# Nanobody variants against a Luteococcus nuclear transport factor 2 family protein

Target, a nuclear transport factor 2 family protein from Luteococcus: MTGLEQEGAGEQQELVELNRRIGEAESAADRDFFEALLCEQFVMQRPTGRLDDRAALLDGLATGAVRRTEQVKVQTFGERRAVVTCLVTKWQETEGGATGPGADAACFHNLRVFIRDGHAAPWRLLAWLNEPHPTR

Starting nanobody, numbered sequentially rather than by an antibody scheme: QVQLQESGGGLVQAGGSLRLSCVASGRSVDLDFMVWFRQAPGKERKFVAAILDTFTFYAESVKGRFTISRDNAKNTVHLQMNSLKPEDTAVYYCHSHDDVTRSAYWGKGTQVTVSS

In silico complex, binder last:
């Protein structure tokens, strides 16, 4: 077994875990996580259409919402590029211990583009495009 | 240094088609990531379509009507816009980044006007 096949599977799982962690970090307003993750040239489109840069995302982090990340799909292009799509459901936790999204939950289709300097370097988030998605 | 130039905009009747082009020059064109945004009058700039290598991604409002493609031999990205609606009226911008300078770049935009 060559290291390339194991590296490819490990990269896919690494990116799956990273993208689930992004939702958790947003909900925790984890500034240190995003400072390490975001490229300097980072661009994000919010569901409203507003374009945020790195500073705007960092300054806008807030707690209060719960997020669930699903349908994480990873494609890699060579060693230094990846795209991830996922579905994120966002809601406020309700009194009484309900753990799932309620009728007012918002759902978003996400595209995230990652780069890194080489195989041993951490993935960094270059672009994040966010689109409202009908809830079920 | 990346330079982006859009073309192909114009006035078209509802139901018609237009093909936009974005020509990229400079070192970062080797990175293959290109995005189309649009800005309607009085509104914020909004995502339309993106391409990285063979991967494509579309805003829901254009899915099935617009197709993004890349011609690597000419460092050009296209946006084929079919079944155009008046709500597609906007200035269309292409966007990319330069990995060397760690900078983001925008074209100057091309106007698309769809008459009813």
């Amino acid at each position: 077994m060559t290291g390339l096949e194991q590296e490819g599977a490990g990269e896919q799982q690494e990116l799956v875990e990273l993208n689930r962690r992004i939702g958790e970090a947003e909900s925790a307003a984890d500034r240190d996580f995003f400072e390490a993750l975001l490229c300097e040239q980072f661009v994000m489109q919010r569901p409203t259409g507003r374009l945020d840069d790195r500073a705007a995302l960092l300054d806008g982090l807030a707690t209060g919402a719960v997020r669930r990340t699903e349908q994480v799909k990873v494609q890699t292009f060579g060693e230094r590029r990846a795209v991830v799509t996922c579905l994120v459901t966002k809601w406020q936790e309700t009194e009484g211990g309900a753990t799932g999204p309620g009728a007012d939950a918002a759902c978003f289709h996400n595209l995230r583009v990652f780069i890194r300097d080489g195989h041993a370097a951490p993935w960094r988030l270059l672009a994040w495009l966010n689109e409202p998605h009908p809830t079920r | 240094q990346v330079q982006l130039q859009e073309s192909g905009g114009g006035l078209v009747q509802a139901g018609g088609s237009l093909r936009l082009s974005c020509v990229a020059s400079g070192r970062s064109v080797d990175l293959d990531f290109m995005v189309w945004f649009r800005q309607a009058p009085g509104k914020e700039r909004k995502f339309v379509a993106a391409i990285l290598d063979t991967f494509t991604f579309y805003a829901e409002s254009v899915k099935g009507r617009f197709t993004i493609s890349r011609d690597n031999a000419k460092n050009t990205v296209h946006l084929q816009m079919n079944s155009l609606k008046p709500e597609d009226t906007a200035v269309y911008y292409c966007h990319s980044h330069d990995d060397v300078t760690r900078s983001a770049y925008w074209g100057k935009g091309t106007q698309v006007t769809v008459s009813s």

All structures and effects described here come from computational predictions of the binding interface, not from measurements.

## 1. L31E

The nanobody's Leu31, in CDR1, had no consistent target contact. Replacing it with glutamate was predicted to boost binding, and this variant became the parent. Glu31 lay against the target's Arg81 and hydrogen-bonded to it through its own backbone. This new attachment probably outweighed the salt bridge that the nanobody's Asp99 lost with the same arginine.

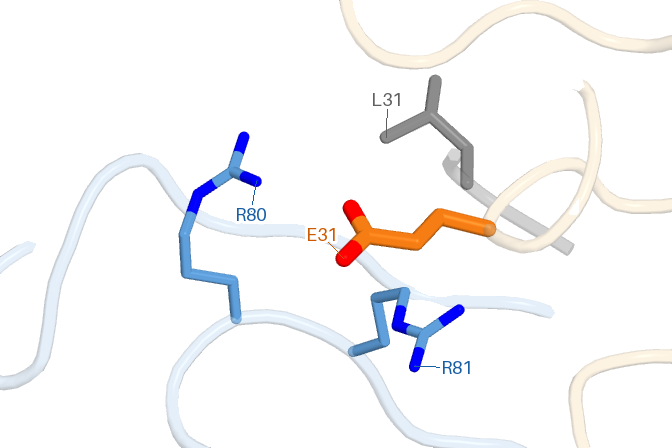
L31E near target Arg80 and Arg81, with the old side chain gray, the new one orange and the target's residues blue. These views use one predicted model apiece and draw its polar contacts as dashes; the text goes by what most predictions agree on, which may be fewer bonds.

## 2. L52S and S103I

Leu52 in CDR2 rested on target Arg81 and Val83, while Ser103 in CDR3 grazed target Gln41. Predicted binding was weaker with the two mutations. Ser52 only skimmed target Phe77, Val83 and Val113, and Ile103 made no lasting contact. Serine may have been too short for this largely nonpolar patch, though neither mutation was tested alone.

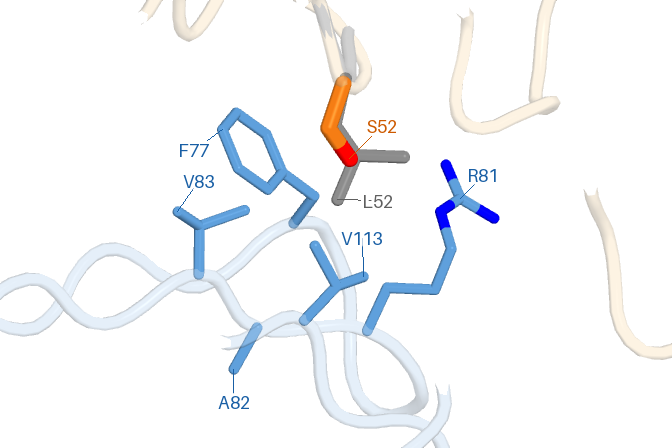
L52S beside target Phe77, Arg81, Val83 and Val113.

## 3. R102K

Arg102 in CDR3 formed a salt bridge with target Asp117 and sat near the like-charged target Arg124. Lysine left predicted binding essentially unchanged, so the parent stayed. Lys102 kept the salt bridge, as suits a swap that preserves charge.

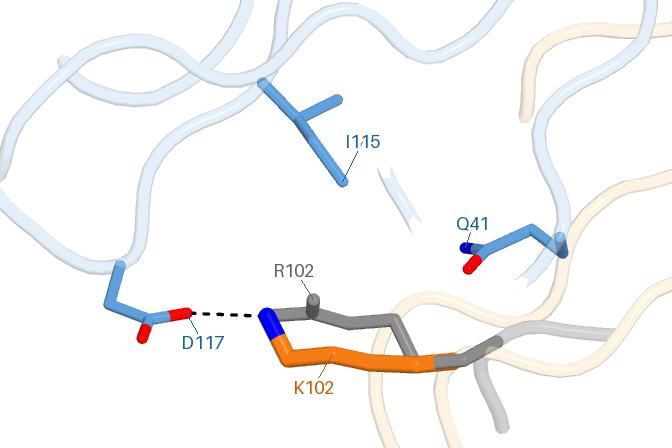
R102K with target Gln41, Ile115 and Asp117.

## 4. F33I and D53S

Phe33 in CDR1 covered target Leu111, Val113 and Ala127, and Asp53 in CDR2 touched target Phe77. The predicted effect was strongly negative. Ile33 reached only Val113, whereas Ser53 still met Phe77. Losing the ring's broad hydrophobic coverage was a likely cause, although D53S may have contributed.

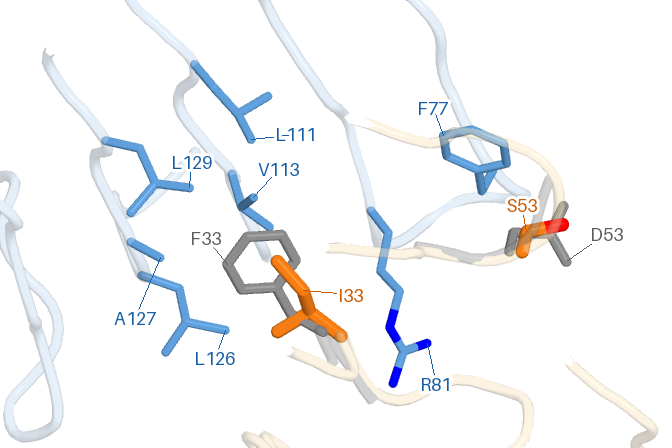
F33I and D53S amid target Phe77, Leu111, Val113 and Ala127.

## 5. F33N and F57Y

This variant changed Phe33, on its hydrophobic patch, together with Phe57 in CDR2, which lay on target Thr85 and Leu111. It was predicted to diminish binding sharply. Asn33 merely brushed target Ala127, while Tyr57 contacted target Leu111 and Leu129. A small polar residue at position 33 probably left the patch poorly covered.

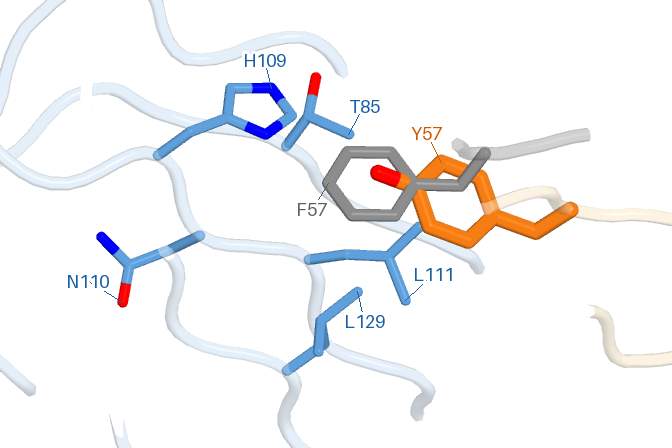
F57Y near target Thr85, Leu111 and Leu129.

## 6. R102H

Histidine replaced the nanobody's Arg102, the partner of target Asp117. The mutation was predicted to be harmless but no improvement, and was not kept. His102 leaned on target Gln41 without a salt bridge, suggesting that the bridge was dispensable or that the new contact compensated.

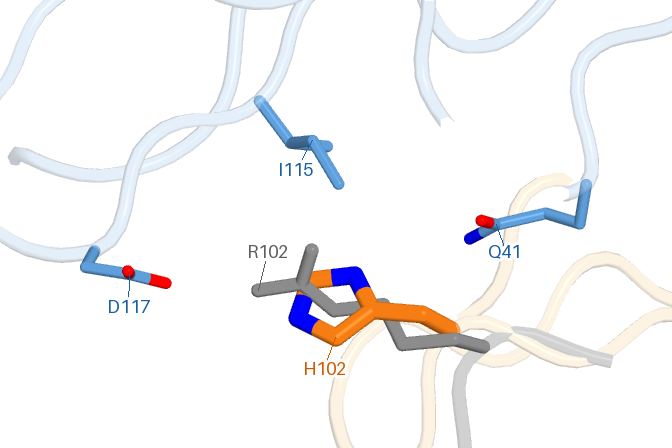
R102H alongside target Gln41, Ile115 and Asp117.

## 7. H97E and D98Y

In CDR3, His97 hydrogen-bonded to the backbone of target Gln41 and touched that residue, Val43 and Leu126; Asp98 only grazed Gln41. The pair was computed to be highly unfavorable. Glu97 retained just Leu126, and Tyr98 scarcely reached target Ile115. A charged glutamate cannot donate a hydrogen bond to a backbone carbonyl, which may explain part of the loss.

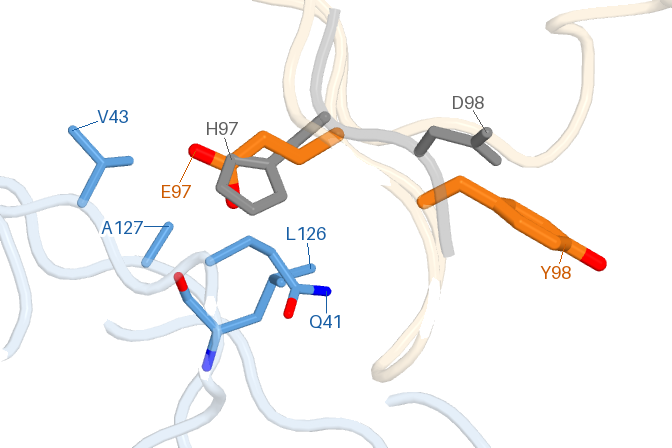
H97E and D98Y by target Gln41, Val43 and Leu126.

## 8. F33I and S103Y

The nanobody's Phe33, over target Leu111, Val113 and Ala127, was mutated along with Ser103, at the edge of target Gln41. Predicted binding was much weaker. Ile33 again held only Val113, and Tyr103 found no stable partner. Every variant lacking Phe33 fared badly, implicating the ring, though each carried another mutation.

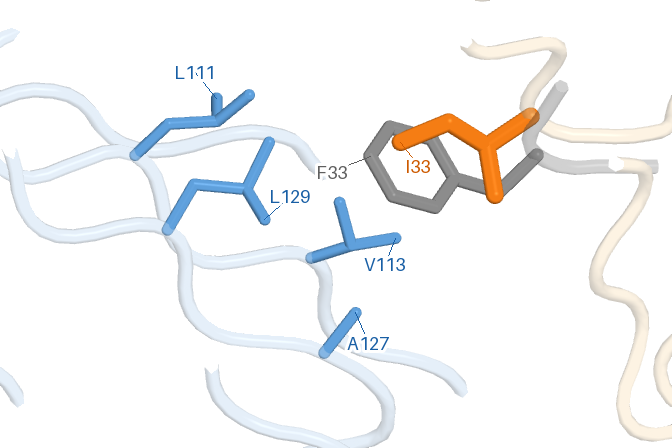
F33I facing target Leu111, Val113 and Ala127.

## 9. D53G

The nanobody's Asp53 sat against target Phe77. Removing its side chain was predicted to be harmful. Gly53 hardly met the ring, and salt bridges gained from the nanobody's Glu31 and Asp99 to target Arg81 did not rescue the variant. Lost packing or a more flexible CDR2 could account for this.

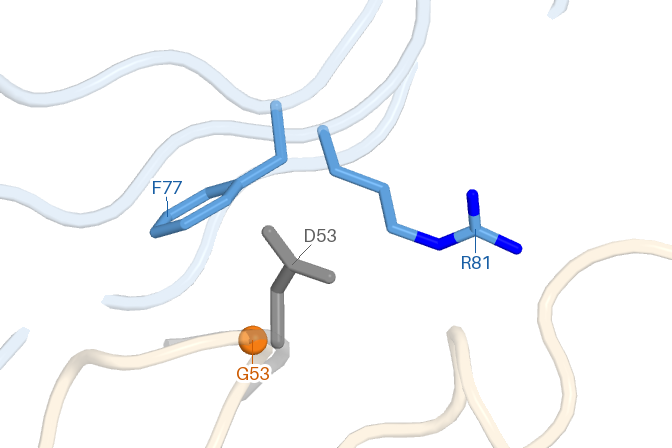
D53G next to target Phe77 and Arg81.

## 10. L52E and D98K

The nanobody's Leu52 contacted target Arg81 and Val83, and its Asp98 lightly touched target Gln41. The predicted effect was neutral, and the parent was retained. Glu52 lay along target Phe77, Val83 and Val113 and formed a salt bridge with Arg81; Lys98 just skimmed target Leu126. Unlike serine, glutamate seemed long enough to preserve the packing.

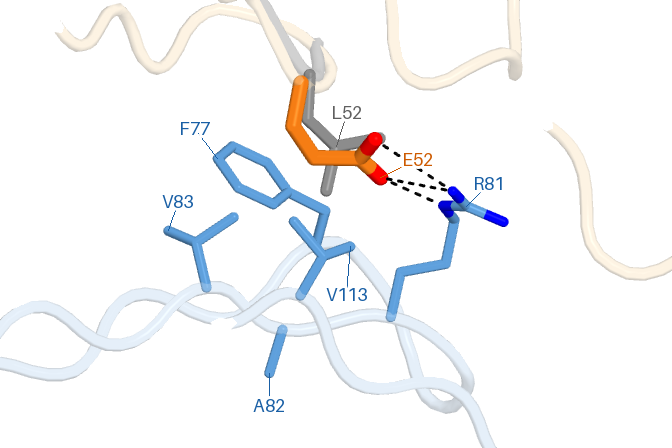
L52E among target Phe77, Arg81, Val83 and Val113.

## 11. T54G and F55Y

In CDR2, Thr54 brushed target Phe77, while Phe55 nestled against target Phe77, Val83, Thr85 and Leu111. The mutations were predicted to diminish binding greatly. Gly54 lost contact, and Tyr55 exchanged Thr85 and Leu111 for target Gln75. The added hydroxyl may have displaced the ring, though glycine could also have loosened the loop.

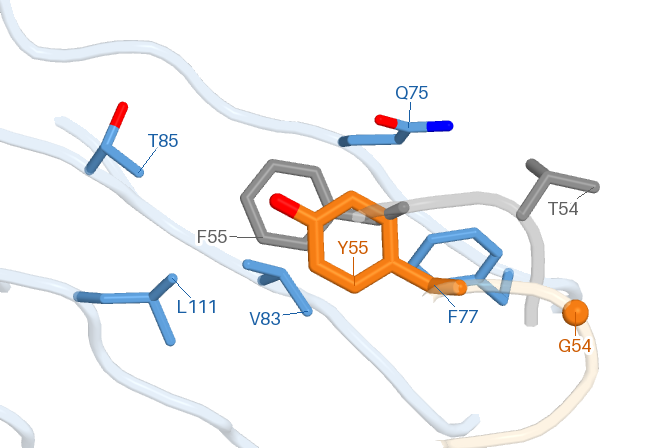
T54G and F55Y with target Gln75, Phe77, Val83, Thr85 and Leu111.

## 12. F57Y and H97R

The nanobody's Phe57 rested on target Thr85 and Leu111, and its His97 engaged target Gln41, Val43 and Leu126. The combination was computed to be favorable and became the new parent. Tyr57 kept the same partners, while Arg97 preserved the hydrogen bond to Gln41's backbone and still touched Val43 and Leu126. These similar contacts did not explain the gain or show which mutation supplied it. Tyrosine was evidently acceptable here, pointing further to F33N as the problem in variant 5.

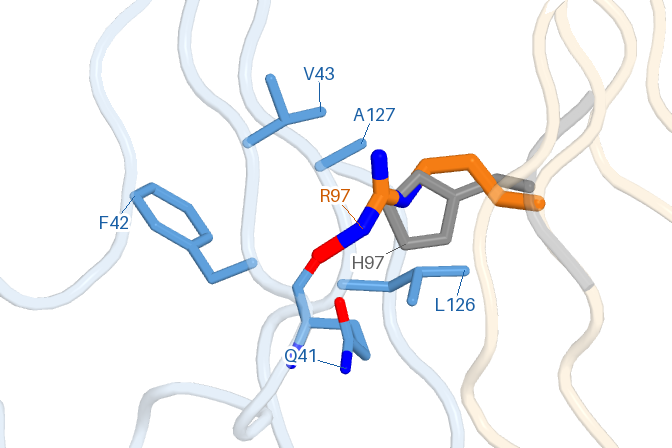
H97R near target Gln41, Val43 and Leu126.

## 13. L52T and R102I

In the new parent, Leu52 touched target Phe77, Arg81 and Val83, and Arg102 paired with target Asp117. Predicted binding was far weaker after both were changed. Thr52 traded its packing for a hydrogen bond to Arg81. Ile102 lost the salt bridge but contacted target Gln41 and Ile115. Since histidine had been tolerated at 102 without that bridge, the shorter residue at 52 was the likelier cause.

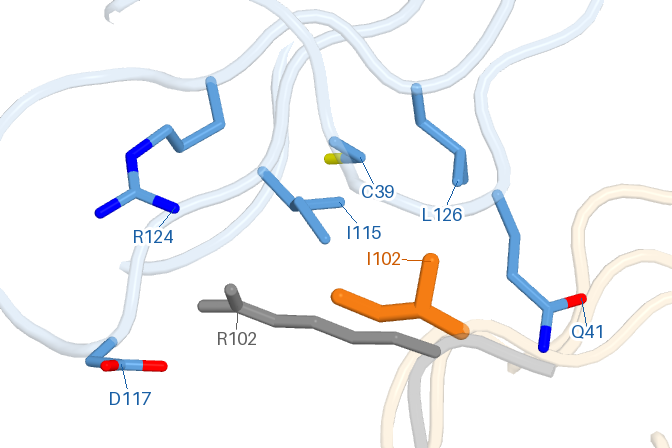
R102I beside target Gln41, Ile115 and Asp117.

## 14. F55L

The nanobody's Phe55 spanned target Phe77, Val83, Thr85 and Leu111. Leucine alone was predicted to be very harmful. Leu55 touched only target Gln75 and Phe77, and the nanobody's Phe33 lost Leu111, as it had in the Tyr55 variant. The site apparently needed the shape of the phenyl ring as well as its hydrophobicity.

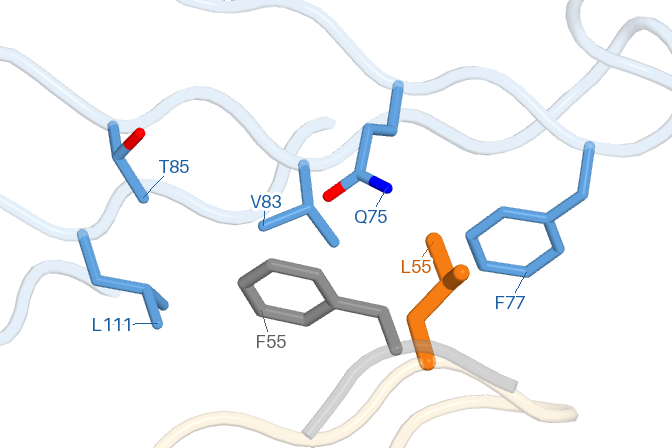
F55L amid target Phe77, Val83, Thr85 and Leu111.

## 15. D99T and S103D

In CDR3, Asp99 formed a salt bridge with target Arg80 and touched target Ile115, while Ser103 grazed target Gln41. The predicted effect was positive, and the variant became the parent. Thr99 gave up the bridge and lay against target Arg81 and Ile115; Asp103 had no regular contact. The nanobody's Arg102 also gained target Cys39 and Ile115. A better-seated loop may have helped, but neither mutation could be credited separately.

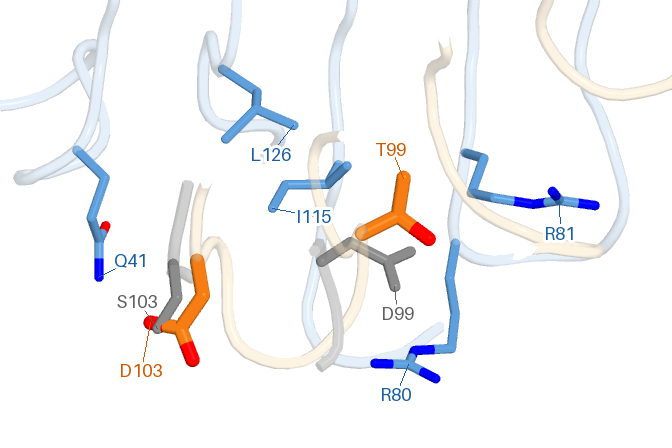
D99T and S103D with target Gln41, Arg80, Arg81 and Ile115.

## 16. T54N and R102T

The nanobody's Thr54 skimmed target Gln75 and Phe77. Its Arg102 now touched target Cys39, Gln41, Ile115 and Leu126, besides pairing with Asp117. Predicted binding hardly moved, so neither mutation was adopted. Asn54 hydrogen-bonded to Gln75, and Thr102 to Gln41 while keeping Cys39 and Leu126. These bonds may have offset the lost contacts.

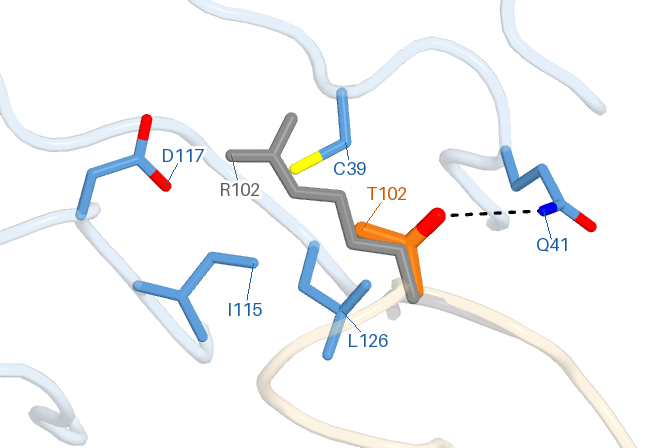
R102T near target Cys39, Gln41, Asp117 and Leu126.

## 17. A59N

Ala59 in CDR2 made only glancing contact with target Glu131. Asparagine was computed to make little difference and was not kept. Asn59 remained just as peripheral, which probably explained the indifference.

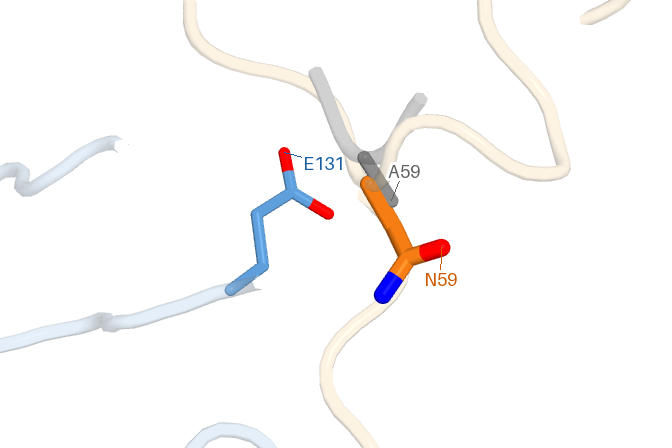
A59N next to target Glu131.

## The final design and what the target favors

The best design was variant 15, carrying L31E, F57Y, H97R, D99T and S103D. Its interface was confidently modelled, and its predicted binding was much stronger than that of the starting nanobody.

Final sequence: QVQLQESGGGLVQAGGSLRLSCVASGRSVDEDFMVWFRQAPGKERKFVAAILDTFTYYAESVKGRFTISRDNAKNTVHLQMNSLKPEDTAVYYCHSRDTVTRDAYWGKGTQVTVSS

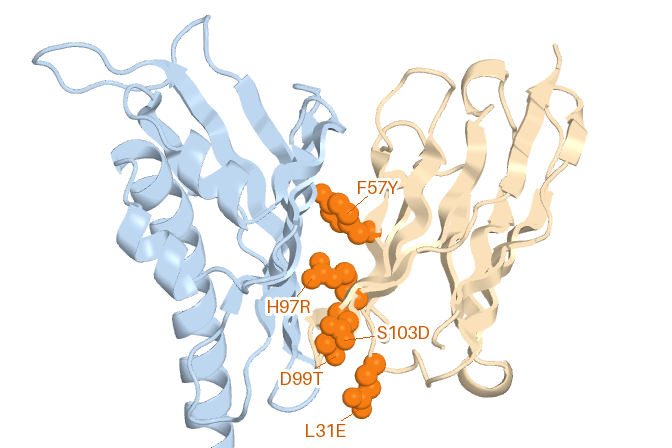
The whole final complex, with the target pale blue, the nanobody pale orange and side chains that differ from the start as orange spheres.

The predictions favored aromatic coverage of the target's strands: nanobody Phe33 over Leu111, Val113 and Ala127, Phe55 over Phe77, Val83, Thr85 and Leu111, and Tyr57 beside them, hydrogen-bonded in the final model to target His109. Nanobody position 52 suited a longer side chain, leucine or glutamate. Around target Arg81, the preferred arrangement had nanobody Glu31, Asp53 and Thr99. Position 97 suited a donor to the backbone of target Gln41, with arginine in the best design.

Nanobody framework residues 37 and 44 to 47, with Glu60, also contacted the target, around Gln45, Gly49 to Leu51, Leu129 and Glu131, but were never varied. Positions 59 and 102 tolerated some change without predicted gain.

The predictions argued against replacing Phe55 and against glycine at 53. On evidence from paired mutations, they also disfavored replacing Phe33, short polar residues at 52 and glutamate at 97. New salt bridges or hydrogen bonds generally did not make up for lost packing over the target's hydrophobic surface.